# Side-chain swaps in a minibinder against an anti-sigma factor antagonist

The target was an anti-sigma factor antagonist from Selenomonadaceae.

Target sequence: MEKLQISTNEMNGWHILSLSGSLDRMTSEETGKRGEELQQDIEKIAMDLSGLEYISSAGIRVLLKLAKKAKADGKKYAICGATGFVKEVLEDANMDVLVDMFDSTDQLS

Starting binder sequence: MSLRERIKRAYRREIREAVREGQKEEAMNMLERALEEYEEGPPISEEEAERMLRRGSPSDLATAFVHMRPPP

Predicted complex (target, then binder):
Amino acid sequence: MEKLQISTNEMNGWHILSLSGSLDRMTSEETGKRGEELQQDIEKIAMDLSGLEYISSAGIRVLLKLAKKAKADGKKYAICGATGFVKEVLEDANMDVLVDMFDSTDQLS
Amino acid sequence: MSLRERIKRAYRREIREAVREGQKEEAMNMLERALEEYEEGPPISEEEAERMLRRGSPSDLATAFVHMRPPP
Repeated sequence: MEKLQISTNEMNGWHILSLSGSLDRMTSEETGKRGEELQQDIEKIAMDLSGLEYISSAGIRVLLKLAKKAKADGKKYAICGATGFVKEVLEDANMDVLVDMFDSTDQLS
Repeated sequence: MSLRERIKRAYRREIREAVREGQKEEAMNMLERALEEYEEGPPISEEEAERMLRRGSPSDLATAFVHMRPPP
């Protein structure tokens, strides 16, 4: 049984990394690697957290790392779909101020 | 209001101001460092968190906020 499932999709020029399960210390390294790989040769990257049930401090760090990489490369970066506990944790950490956050990938343009 | 809530409110205020002043990357770096220290370093005491709140720098507030969260 997987603790985190990662998939990718493309929509309106956005390349989307979708996470399902738990983003924590044990799953953050793979998530970071997949996110950095996704960012190569593209201009708009989104993390879809609609399937995420849990996020730890290590998870927030990887989301920040990917956001910083995109910003340094002049690319667009967004977090989408966070709900419940995950959304609350991200907002408490001011991720909604530091990173573009949307309720769903439908809002990506 | 609890110490945790006071720290959270001060942290949000300072980060919003930093972003308005064009210092978003610095604010992101401060949060990232605070999270790393929480994962890898010793816990901080409530008394130290209160001192960080009084100093009020963005770095102090990020550190205090992360350490005053409920355990994972």

Every structure and binding outcome described here came from computation rather than experiment.

## L31H and R69E

In the starting binder, L31 on helix 2 rested against target L64, while R69 on helix 4 grazed target S57. The predicted binding outlook for L31H with R69E was roughly neutral, so the starting design remained the current lead.

H31 added contacts with target A93 and L98, including a hydrogen bond to the A93 backbone, but E69 sat near the like charge of target D92. A gain and a penalty may have cancelled.

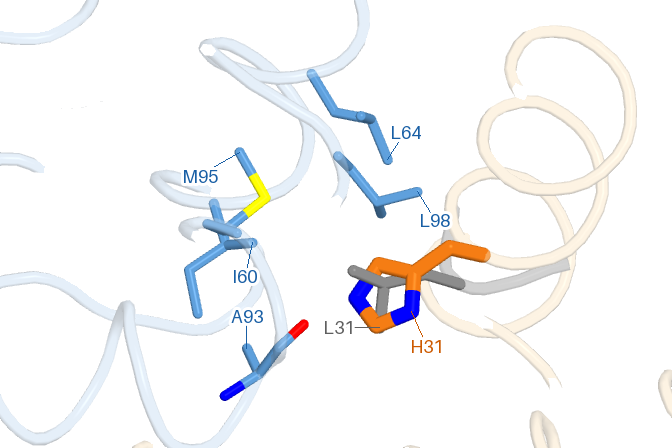
L31H is shown with the old side chain gray, the new one orange, and target I60, L64, A93, M95 and L98 blue. Throughout, dashed lines are the polar contacts of just the one model drawn; only those that persist from model to model count as bonds in the text.

## P70I

Binder P70, in the C-terminal loop, had no consistent contact with the target. Applied to this binder, P70I was predicted to be highly beneficial for binding, and the candidate became the current lead.

I70 lay against target S57 and I60, and neighboring binder R69 reached target V89 and D92. The branched hydrocarbon probably covered surface that proline had left unused.

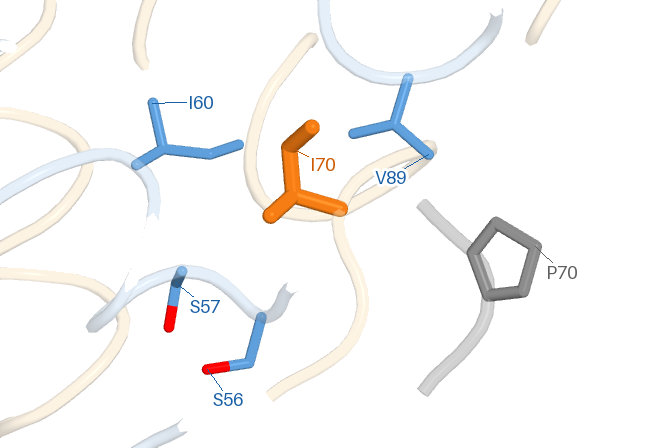
P70I is shown near target S57, I60 and V89, with the old binder laid onto the new pose.

## I70Y

The next swap put tyrosine in place of binder I70, which touched target S57 and I60. According to the structural model, I70Y decreased binding, and isoleucine stayed.

Y70 kept both contacts and added target V89, but binder Y11 and E39 lost hydrogen bonds to target A93 and S57, respectively. The larger ring may have shifted how the binder sat.

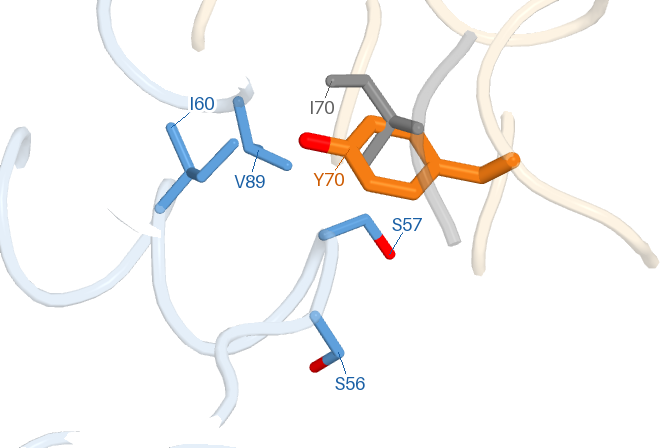
I70Y is shown beside target S56, S57, I60 and V89.

## Y11F

Binder Y11, on helix 1, contacted target A93 and N94 and hydrogen-bonded to the A93 backbone. In short, the prediction for Y11F was worse binding, and the swap was dropped.

F11 only brushed those two residues, suggesting that the hydroxyl had helped hold the ring against the target in this lead.

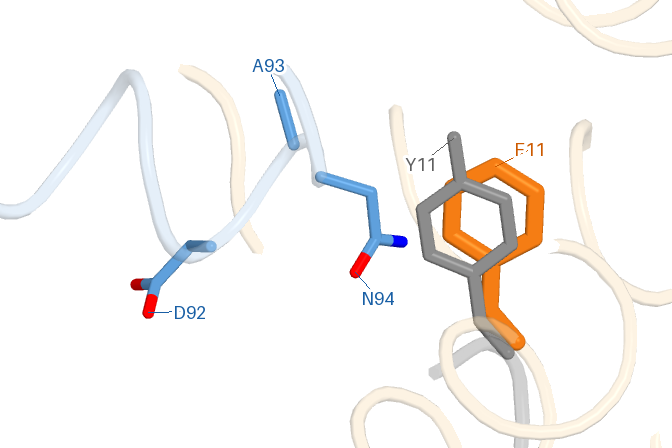
Y11F is shown beside target D92, A93 and N94.

## R12N and R16W

On binder helix 1, R12 leaned on target N94, and R16 skimmed target D96 and V97. Together, R12N and R16W weakened predicted binding, and neither was kept.

N12 hydrogen-bonded to target N94 and W16 met target V97, while binder R69 lost target V89 and D92. Removing two positive charges near an acidic stretch may have hurt, although the swaps could not be judged separately.

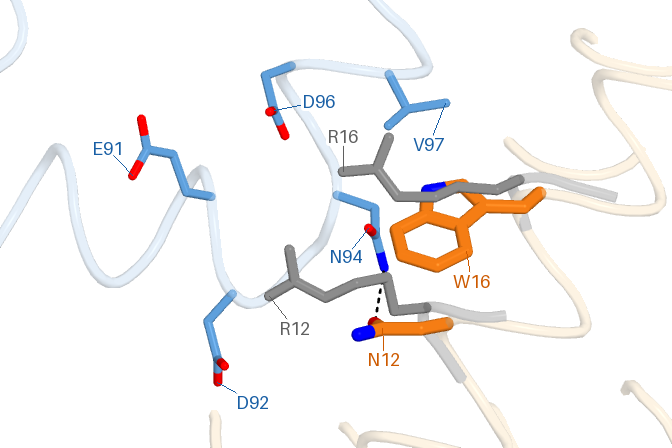
R12N and R16W are shown with target E91, D92, N94, D96 and V97.

## E36P

Binder E36 lay within helix 2, against target R61. The computed binding outlook for E36P was strongly negative, and the current lead stood.

P36 touched target S57, but binder Y38 lost its contact with that serine and binder E39 its hydrogen bond to it. Proline lacks the amide hydrogen that a helix needs, so it probably distorted this segment.

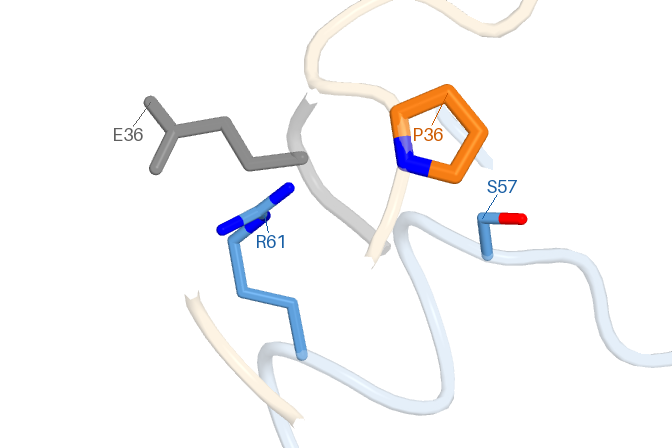
E36P is shown near target S57 and R61, with the old binder laid onto the new pose.

## R16H and P72S

Binder R16 made only glancing contact with target D96 and V97, as did the binder's terminal P72 with target Y54, S56 and S57. The pairing of R16H and P72S was predicted to be detrimental to binding and was set aside.

H16 settled against target V97, and S72 formed a backbone hydrogen bond with target Y54, while binder R69 left target V89. These contacts did not readily explain the decline.

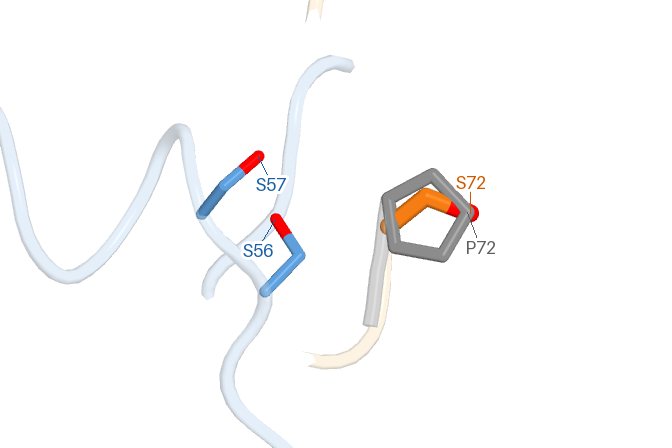
P72S is shown beside target S56 and S57.

## I15Q

Binder I15, on helix 1, sat against target N94 and L98. In the structural model, I15Q left binding about the same, and the current lead was retained.

Q15 kept target N94 but lost L98. New contacts nearby, including binder V19 with target V97, may have compensated.

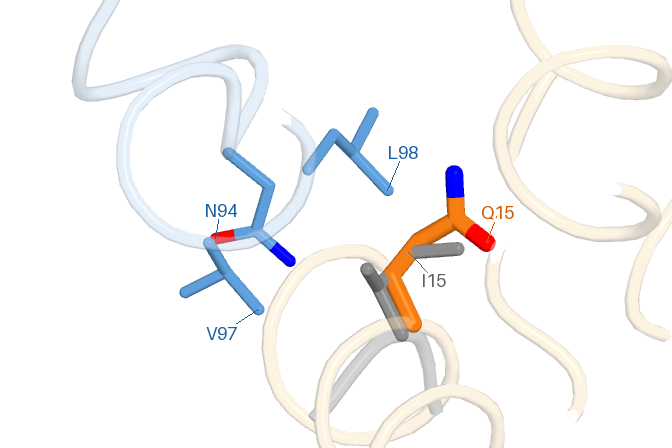
I15Q is shown with target N94, V97 and L98.

## K8H

Binder K8, on helix 1, formed a salt bridge with target D92. For K8H, the prediction came down to worse binding, so lysine stayed.

H8 still touched target D92 and hydrogen-bonded to its backbone, but the salt bridge was gone. Histidine is mostly uncharged at neutral pH, which probably made it a poorer partner for the carboxylate.

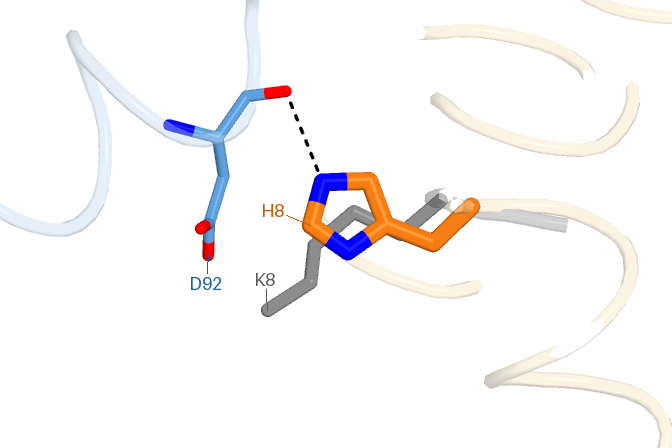
K8H is shown beside target D92.

## I15T

This candidate replaced binder I15, the neighbor of target N94 and L98, with the smaller, polar threonine. I15T weakened modelled binding and was not carried forward.

T15 hydrogen-bonded to target N94 and touched V97 and L98, while binder R69 lost target V89 and D92. A hydroxyl may have suited this partly nonpolar patch poorly, although the tolerance of glutamine argued against polarity as the whole explanation.

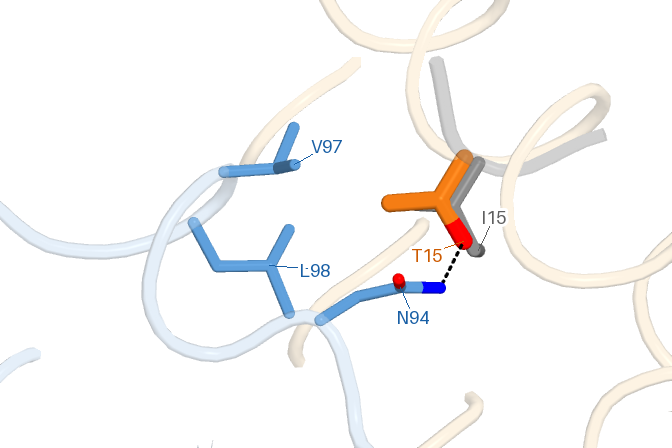
I15T is shown with target N94, V97 and L98.

## R12F and E32D

Binder R12 contacted target N94, while E32 on binder helix 2 touched target R61 and formed a salt bridge with target K68. The predicted outlook for R12F with E32D was strongly negative, and both were discarded.

F12 still met target N94, and D32 formed salt bridges with both target R61 and K68. Binder R69 again lost target V89 and D92. Losing the charge of R12 may have mattered, but neither swap could be blamed alone.

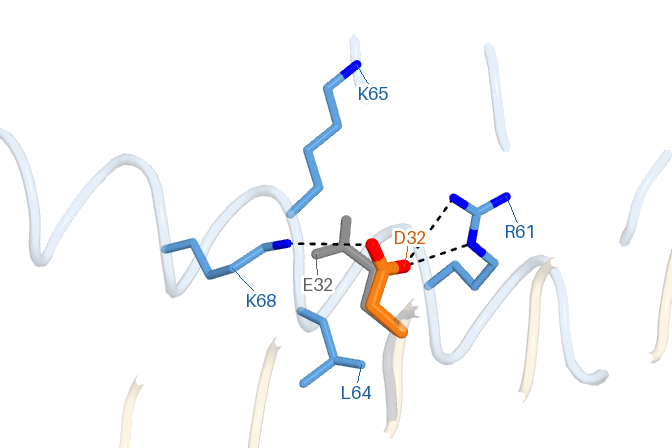
E32D is shown with target R61, L64, K65 and K68.

## F65L

Binder F65, on helix 4, pressed against target D92 and A93. In this binder, F65L was predicted to benefit binding, and the candidate became the current lead.

L65 scarcely reached those residues, but binder V19 gained contact with target V97, and binder P71 with target V89. Removing the bulky ring may have let the surrounding interface settle more comfortably.

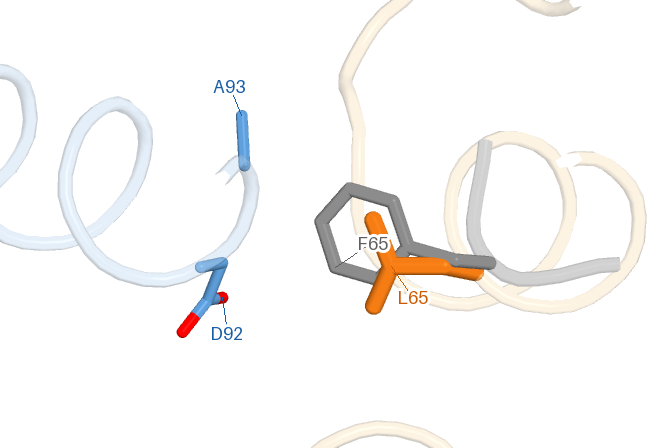
F65L is shown beside target D92 and A93.

## K8R and P71W

Binder K8 paired with the charge of target D92. In the binder's loop, P71 nestled against target Y54, F85 and V89 and shared a backbone-to-backbone hydrogen bond with target S57. According to the model, K8R with P71W greatly decreased binding, so the current lead stood.

R8 touched target D92 without a salt bridge, and W71 merely grazed target R25 and S57. Tryptophan probably could not fit where proline had, though either swap could have contributed.

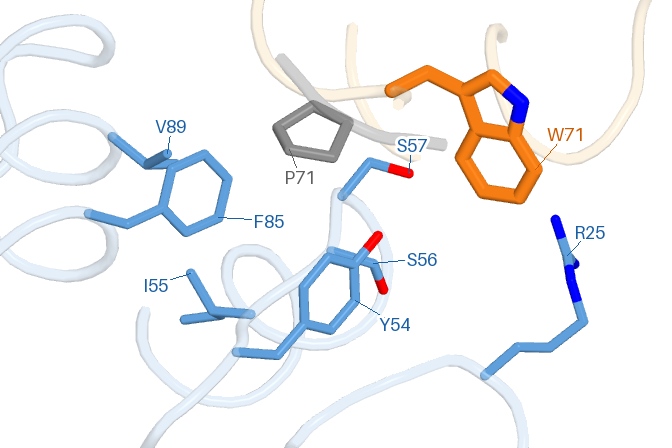
P71W is shown with target R25, Y54, S57, F85 and V89.

## I15Y

In the current lead, binder I15 touched target N94, V97 and L98. Put briefly, I15Y was expected to worsen binding, and isoleucine was kept.

Y15 lost target L98 and made only slight contact with N94 and V97, suggesting that the ring was too large to lie in this patch.

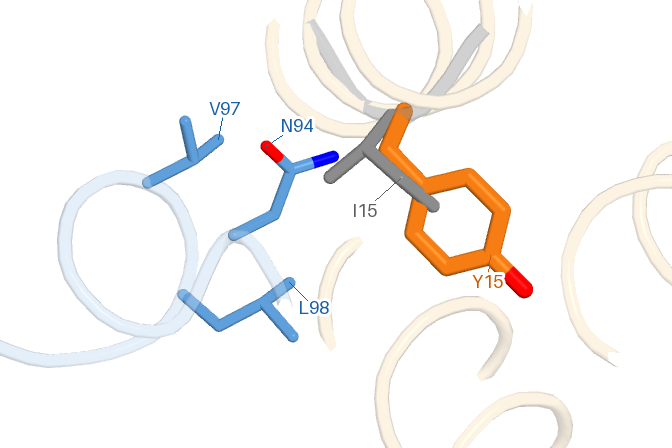
I15Y is shown with target N94, V97 and L98.

## M30E and E39D

On binder helix 2, M30 had no lasting target contact, whereas E39 hydrogen-bonded to target S57 and the A58 backbone and formed a salt bridge with target R61. M30E with E39D improved predicted binding, and this candidate became the current lead.

E30 also stayed clear of the target. D39 kept the bonds to target S57 and R61 but gave up A58. Binder I70 reached target A93, while binder Y11 lost target A93 and N94, so those Y11 contacts appeared dispensable here. The shorter acid may have fitted better, but an indirect effect of M30E was also possible.

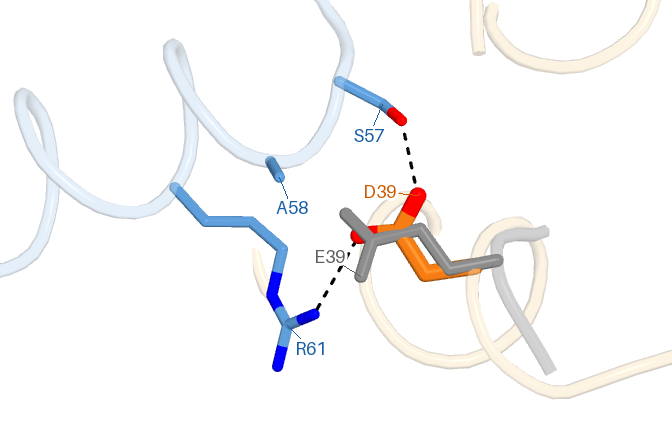
E39D is shown with target S57, A58 and R61.

## E32Q and D39R

Binder E32 and D39 formed salt bridges with target K68 and R61, respectively, and D39 also hydrogen-bonded to target S57. The modelled outlook for E32Q with D39R was negative, and both acids stayed.

Q32 touched target L64 and hydrogen-bonded to the backbone of target R61, while R39 brought a positive charge close to that same arginine. The loss of both salt bridges, together with repulsion, probably accounted for the decline.

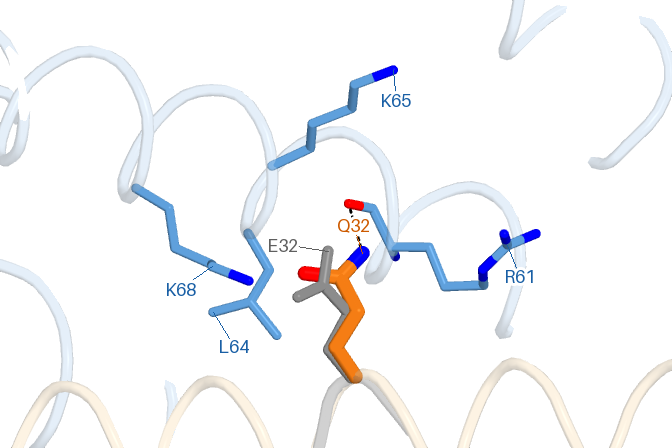
E32Q is shown with target R61, L64, K65 and K68.

## I15V

Binder I15 still rested on target N94, V97 and L98. Applied to this lead, I15V was predicted to be about neutral for binding, and it was not adopted.

V15 preserved those contacts, suggesting that a slightly smaller branched hydrocarbon was sufficient.

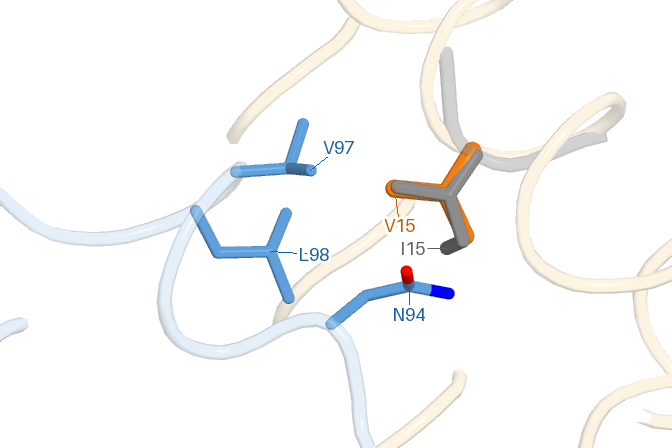
I15V is shown with target N94, V97 and L98.

## P70I, F65L, M30E and E39D together

The best design overall carried these four swaps and was predicted to bind far better than the start, with a confidently modelled interface.

Final binder sequence: MSLRERIKRAYRREIREAVREGQKEEAMNELERALEEYDEGPPISEEEAERMLRRGSPSDLATALVHMRIPP

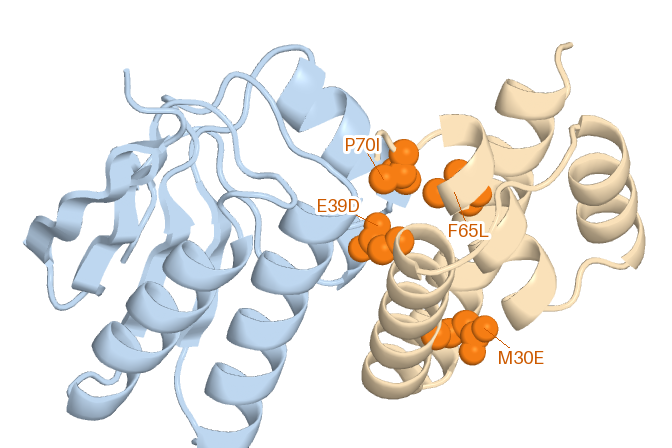
The final complex is shown with the target pale blue, the binder pale orange, and the side chains that differ from the start as orange spheres.

The predictions favored compact nonpolar side chains in the binder's loop: isoleucine at 70 against target S57, I60 and A93, and proline at 71 against target Y54, F85 and V89. Leucine was preferred to phenylalanine at binder position 65. At binder position 15, isoleucine or valine covered target N94, V97 and L98, and glutamine was tolerated. Binder M28, L31 and L35 supplied further nonpolar contact around target I60 and L64.

The favored designs also matched the target's charges. Acids at binder positions 32, 36 and 39 faced target K68 and R61, while binder K8, R12 and R69 faced target D92 and D96. The predictions disfavored proline at binder position 36 within helix 2, threonine at 15, phenylalanine at 11, large rings at 15 and 70 (and probably 71), and candidates that gave up the salt bridges at 8, 32 and 39.